The target is an AsnC family transcriptional regulator from Paracoccaceae.

Target sequence: MRCVFVQFRCQPGKTYEVADAIYDREVVSELYSTSGDFDLIAKVYIPEGEDVGHFLTKRLFDIPGISRTVTTMTFRAF

Starting binder: GEYTIKFPLGSVPEHEFLLQLGDIQFTITLYKEDDEYYVRIESSDGNVIESPISQKKKNEDMSYSYSEDELTVTLYN

Here is the predicted structure of the unmutated complex.
């Protein structure tokens, strides 16, 4: 299992709906609402052998109400 | 080294991916403008591709191609 962090910007008024959909996909360990340019940040588990872009696009990015994402790849936990 | 990442079409309007491969940082941005998909790939050593996904491009650090409704980006260090 690899871990990546995904920040989501949501369409106005859609943040809670998007957050519920993200949780229902059962691929996140932590999900937070945030201030600033993004509305949500998630810690996402990627199975070994999965392509990160394919996994995220198929599992998360098709959720209606997302306008922009930024994914930060990780290498090591401390 | 070499890293490949794939993006099926049908994504929402803009996705950005930040990663590091060895000493080189990469930013991949997939976005839609005027009903056409574009990819921008930028490396910390100064190489850039920004082009419609319908074209195939490469340089020292990066290449992309699109087929079967999927964009494939390959990064090198």
């Amino acid at each position: 299992m690899r871990c990546v962090f995904v920040q989501f910007r949501c369409q106005p008024g859609k943040t809670y709906e998007v957050a519920d959909a993200i949780y229902d996909r059962e691929v996140v360990s932590e999900l937070y609402s945030t201030s600033g340019d993004f509305d949500l940040i998630a810690k996402v588990y990627i199975p070994e052998g999965e392509d990160v872009g394919h996994f995220l696009t198929k599992r998360l990015f098709d959720i209606p109400g997302i306008s922009r994402t930024v994914t930060t790849m990780t290498f090591r936990a401390f | 080294g070499e890293y490949t990442i794939k993006f099926p079409l049908g994504s929402v309007p803009e996705h950005e991916f930040l990663l590091q491969l060895g000493d080189i940082q990469f930013t991949i941005t997939l976005y839609k403008e005027d009903d056409e998909y574009y990819v921008r790939i930028e490396s910390s050593d100064g190489n850039v591709i920004e082009s419609p996904i319908s074209q195939k491009k490469k340089n020292e650090d990066m290449s992309y191609s699109y087929s079967e409704d999927e964009l494939t980006v390959t990064l090198y260090n």

All structures and binding outcomes here are computed predictions rather than measurements.

## Round 1

Y3→L, S11→N and P13→E in the binder: keep or toss, binding-wise?

Prediction: Toss; modelled binding worsens. Binder P13 rests against target S67, which E13 only grazes, and the faint contacts of binder Y3 and S11 fade. Losing proline's rigidity may loosen the loop, though no edit is tested alone. The starting design remains the parent, meaning the best design so far.

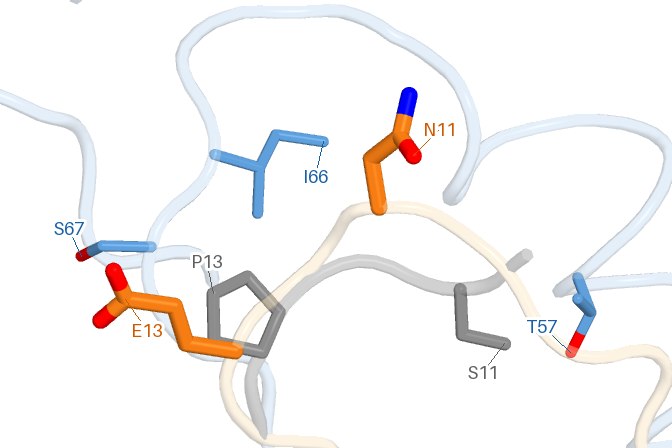
P13→E and S11→N near target T57, I66 and S67, with old side chains gray, new ones orange and target residues blue. Dashes in these pictures mark polar contacts in a single prediction; some don't hold up in repeat predictions, and the text doesn't count them.

## Round 2

Would the E16→W variant bind more weakly than the parent, or more strongly?

Prediction: Much more weakly, most likely. Binder E16, on strand 2, pairs its backbone with target T69 and T71 and forms a salt bridge with target R68. Tryptophan keeps the pairing but merely leans on R68. Binder Y3 gains contacts while F7, V12 and F17 lose some, suggesting that the bulky ring disturbs the wider fit.

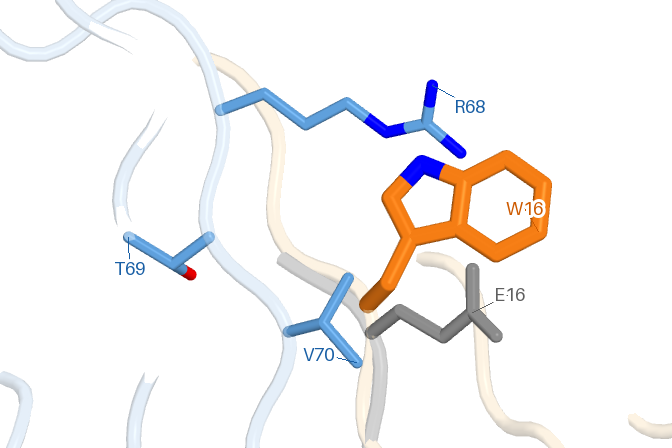
E16→W beside target R68, T69 and V70.

## Round 3

If the binder carried K6→F, E16→F and F17→N, would binding get stronger?

Prediction: No, it is expected to weaken sharply. In the parent, these positions meet target D51 and H54, R68 through T71, and G53 and F61. The variant cannot be placed reliably, so its contacts are unknown and no single edit can be blamed.

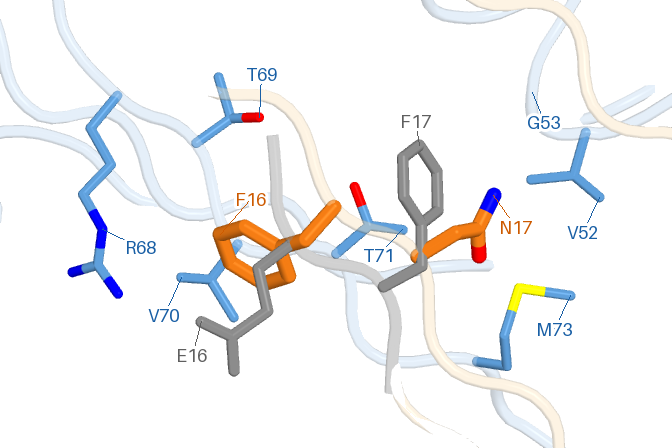
E16→F and F17→N laid onto the parent's pose, near target G53, R68, V70 and T71.

## Round 4

Y3→F, K6→Q and E70→Y: keep or toss?

Prediction: Toss; computed binding is far worse. Binder F3 settles against target M73, binder Y70 meets target H54, and Q6 preserves the lysine's contacts with target D51 and H54. These contacts do not explain the drop.

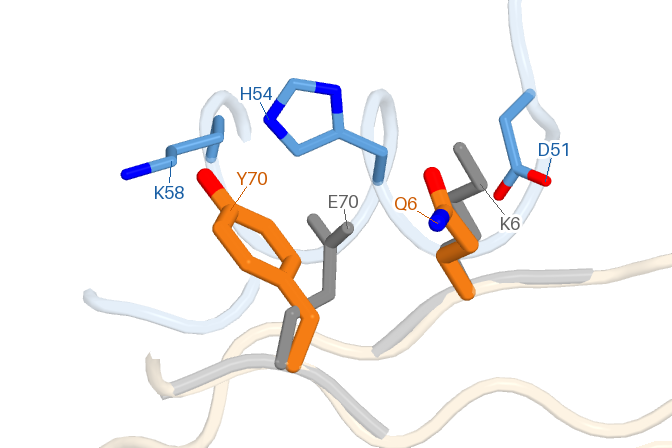
K6→Q and E70→Y near target D51, H54 and K58.

## Round 5

Would E16→L make binding weaker than the parent's, or stronger?

Prediction: Weaker, most likely. Leucine retains the backbone pairing and the contact with target V70, but cannot form a salt bridge to target R68. That loss may matter in this parent, although side-chain shape could also contribute.

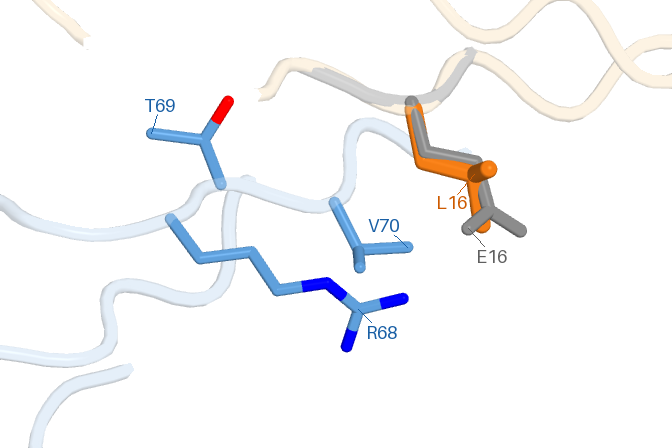
E16→L beside target R68, T69 and V70.

## Round 6

If the binder carried I5→H, would it hold the target more tightly?

Prediction: No, modelled binding weakens greatly instead. Binder I5, on strand 1, lies against G53 in a target helix. With histidine, no dependable bound arrangement emerges. Glycine lets a partner approach closely, and a polar ring may fit that spot poorly.

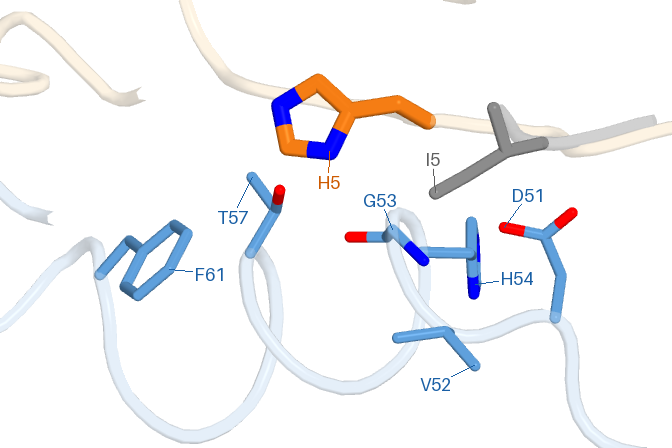
I5→H laid onto the parent's pose, near target V52, G53 and H54.

## Round 7

K6→R, S11→Y and E16→W: keep or toss?

Prediction: Toss; predicted binding falls steeply. Binder R6 gains a salt bridge to target D51, and Y11 reaches target D62. However, the bridge to target R68 disappears, and the binder's V12 and P13 lose their hold on target I66 and S67. Tryptophan is a plausible cause, given round 2.

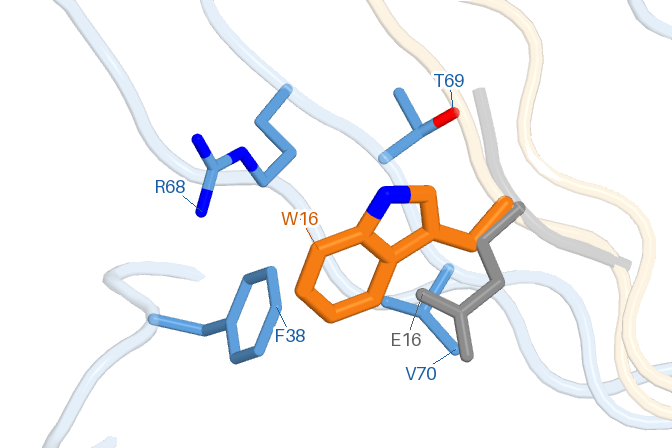
E16→W with target F38, R68, T69 and V70.

## Round 8

Would a variant with Y3→F, K6→R and E70→D bind more weakly or more strongly?

Prediction: Far more weakly, most likely. Binder F3 meets target M73, and D70 hydrogen-bonds to target H54. But the binder shifts, its residue 6 loses the backbone bond with H54, and its V12 leaves target I66. The displacement may outweigh the local gains.

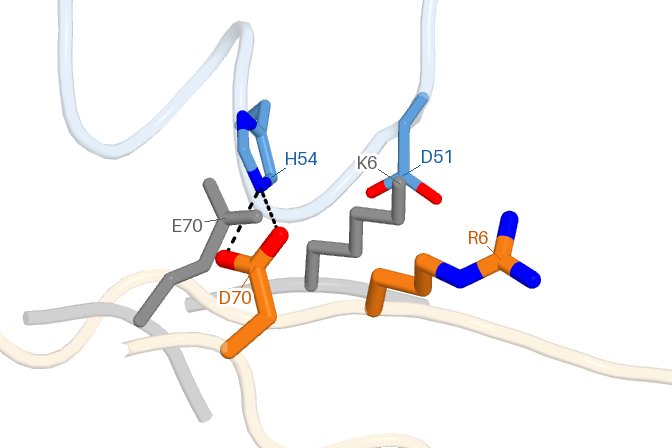
K6→R and E70→D beside target D51 and H54.

## Round 9

If the binder carried L19→R, would binding strengthen?

Prediction: No, it is expected to weaken. Arginine keeps this strand 2 position against target M73 and also reaches target F75, but binder H15 loses its hydrogen bond to target T69. A charge may suit these nonpolar neighbors less well than leucine does.

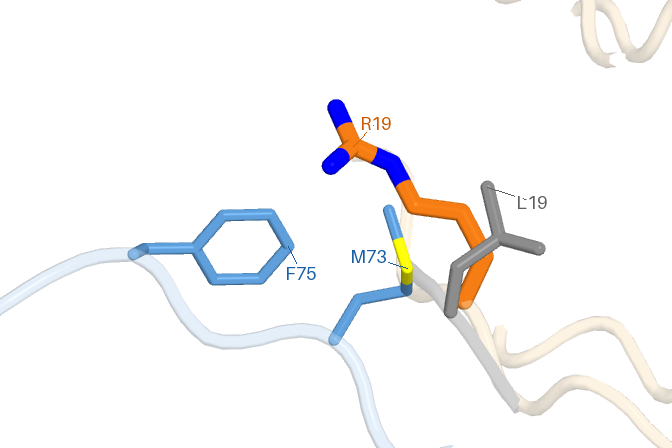
L19→R beside target M73 and F75.

## Round 10

L18→Q, L19→M and E70→N: keep or toss?

Prediction: Either; computed binding is about the same. Binder Q18 still covers target V70 and adds a hydrogen bond to T72, while binder M19 takes over the contact with target M73. Binder I5 gains target V52, and N70 has no lasting partner. The starting design stays the parent.

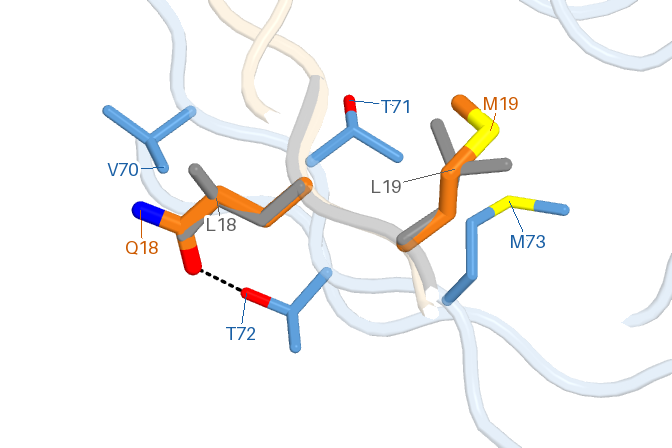
L18→Q and L19→M along target V70, T71, T72 and M73.

## Round 11

Would K6→T with F17→L bind more weakly than the parent, or more strongly?

Prediction: More strongly, most likely. Binder T6 keeps its backbone bonds to target D51 and H54 and adds a hydrogen bond to D51. Binder L17 stays on target T71, trading G53 and F61 for M73. Elsewhere, binder V12 meets target R68 and E70 bonds to target H54, while H15 loses its bond to target T69.

Threonine suits strands, and the smaller leucine may let the surfaces settle together, but their effects cannot be separated. Both edits enter the parent.

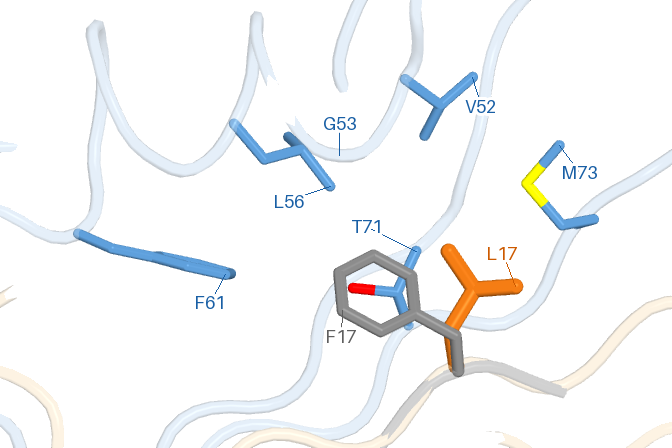
F17→L among target G53, F61, T71 and M73.

## Round 12

If the binder carried G10→T, would binding get stronger?

Prediction: Yes, modelled binding strengthens. In the binder's loop, G10 only brushes target T57, whereas threonine hydrogen-bonds to the backbone of target F61. That bond may help, as may replacing a flexible glycine. The edit is carried forward.

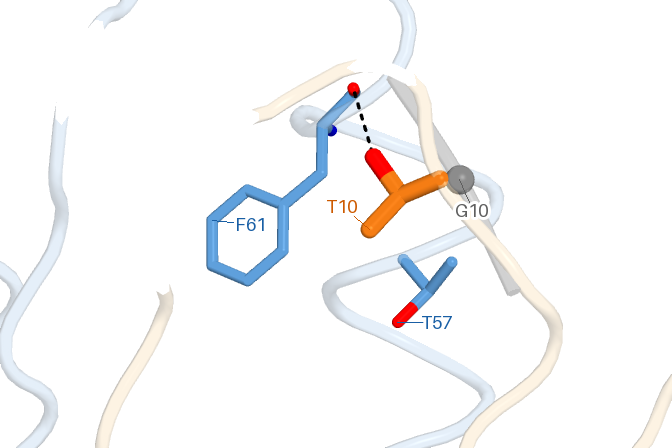
G10→T near target T57 and F61.

## Round 13

Y3→W and T6→H: keep or toss?

Prediction: Toss; predicted binding worsens. Binder W3 lies against target M73, and binder H6 and E70 against target H54. Yet residue 6 loses its backbone bond with H54, binder I5 and F7 leave target G53, and P8 leaves target K58. The larger rings may lift strand 1 from the helix.

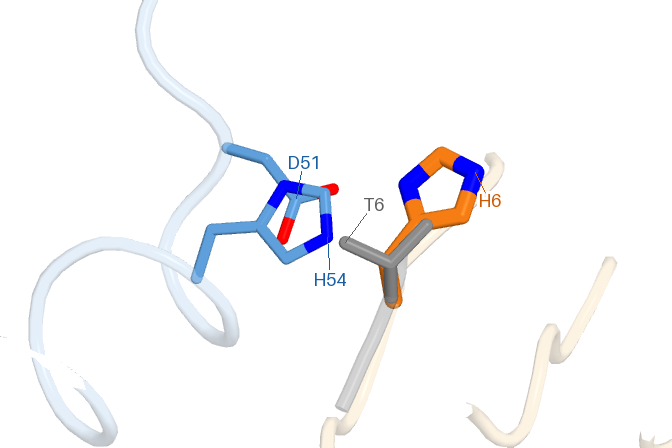
T6→H beside target D51 and H54.

## Round 14

Would S11→F, L17→G and L19→V leave binding weaker or stronger?

Prediction: Much weaker, most likely. The parent's L17 and L19 cover target M73, with L17 also on target T71, while the variant has no trustworthy placement. Trimming nonpolar side chains and putting glycine in a strand could undermine the pairing, though S11→F may contribute too.

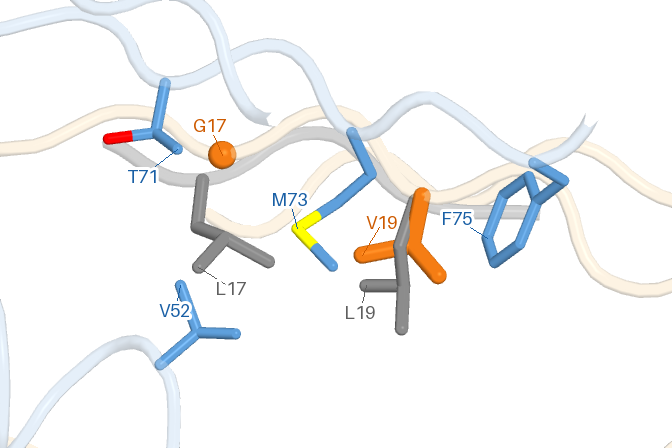
L17→G and L19→V laid onto the parent's pose, near target V52, T71, M73 and F75.

## Round 15

If the binder carried F7→H, E16→I and L18→K, would binding strengthen?

Prediction: Yes, it is expected to. Binder residue 7 moves from target G53 to F61. Binder I16 and K18 preserve the backbone pairing and contact with target V70, although residue 16 loses its salt bridge. Binder Y3 gains target R2 and M73, and V12 gains target S67, while strand 1 gives up contacts with target G53 and K58 and its backbone bond with H54.

Isoleucine branches near the backbone and favors strands, which might distinguish it from the leucine of round 5, but no edit is isolated. All three join the parent.

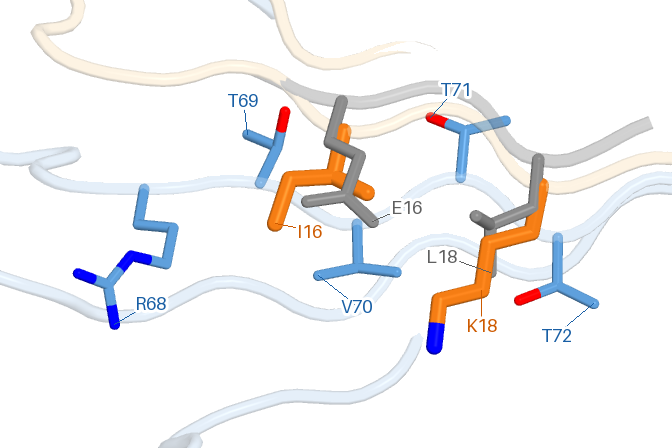
E16→I and L18→K along target R68 through T72.

## Round 16

P8→L and I16→E: keep or toss?

Prediction: Toss; computed binding declines. Glutamate restores the salt bridge to target R68, and binder L8 adds a backbone hydrogen bond to target T57 and contact with K58. Strand 1 regains its hold on target G53 and H54, but binder Y3, H7 and V12 lose target M73, F61 and S67, respectively. Those losses may outweigh the gains.

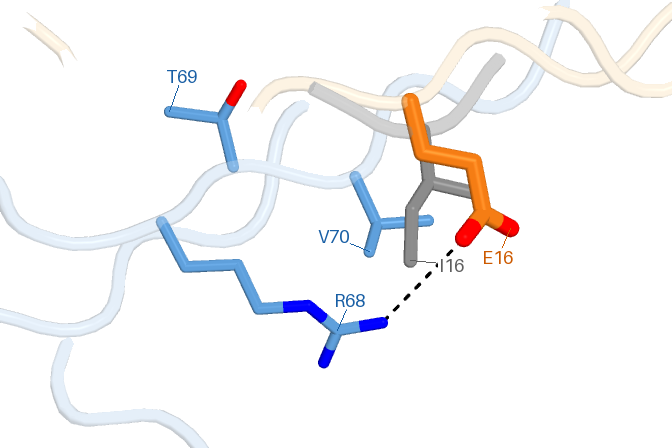
I16→E beside target R68, T69 and V70.

## Round 17

Would V12→I with I16→E bind more weakly than the parent, or more strongly?

Prediction: Far more weakly, most likely. The bridge to target R68 returns, binder I12 trades target S67 for F61, and L17 settles onto target T71 and M73. Meanwhile, binder Y3 leaves target M73, H7 leaves target F61, and H15 loses its bond to target T69. The larger I12 might crowd H7, though round 16 loses that contact without it.

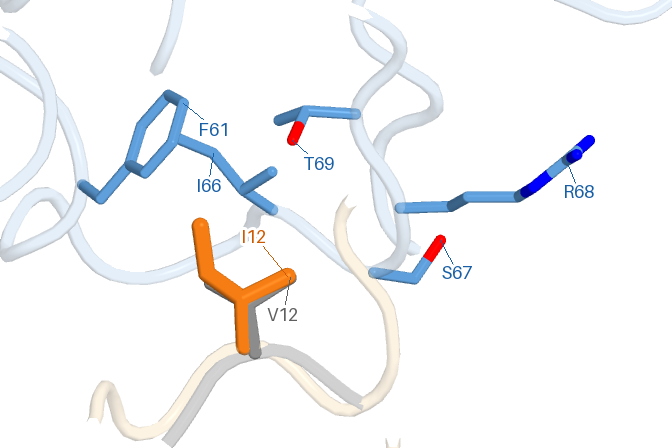
V12→I among target F61, I66, S67 and R68.

## Round 18

If the binder carried L17→H, would binding get stronger?

Prediction: No, modelled binding stays about the same. The parent's L17 only skims target T71, while histidine rests against it. Strand 1 regains target G53 and the backbone bond with H54, but loses the bond to target R2 and contact with F61. The changes appear to cancel, and the parent is retained.

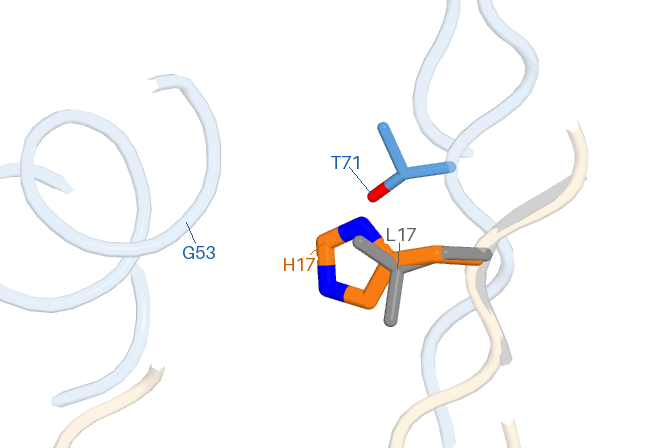
L17→H near target G53 and T71.

## The resulting binder

The best design overall comes from round 15 and carries K6→T, F7→H, G10→T, E16→I, F17→L and L18→K. It is predicted to bind far better than the start, with a confidently modelled interface.

Final sequence: GEYTITHPLTSVPEHILKLQLGDIQFTITLYKEDDEYYVRIESSDGNVIESPISQKKKNEDMSYSYSEDELTVTLYN

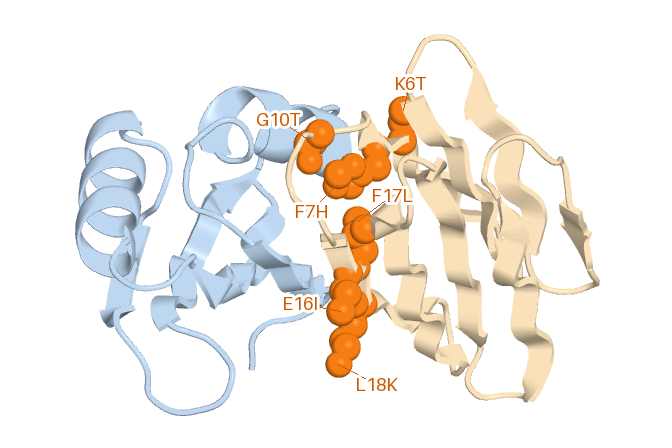
The final complex, with the target pale blue, the binder pale orange and side chains that differ from the start as orange spheres.

## What this target wants

The predictions favor a binder strand whose positions 14, 16 and 18 pair with the backbone of target T69, T71 and M73. Along it, binder E14 supplies a salt bridge to target R68, H15 meets target F61 and T69, and Q20 rests on target F75. Beside target V70, they favor I16 and K18 when accompanied by H7. Binder position 17 accepts leucine or histidine, and position 19 appears to suit nonpolar leucine or methionine against target M73.

Around the target helix, the favored binder has a small polar T6 at target D51, P8 and E70 at target H54, and H7 at target F61. Its Y3 reaches target R2 and M73, and its V12 lies along target I66 through R68. Threonine at binder position 10 is the only gain shown by a lone edit, although its hydrogen bond is not among the final contacts.

The predictions disfavor histidine at binder position 5, tryptophan or leucine at 16, and arginine at 19. Replacing Y3, or putting glycine or asparagine at 17, also fares poorly, though only tested alongside other edits. An added salt bridge or a larger contact is no assurance of better predicted binding, especially when contacts elsewhere are lost.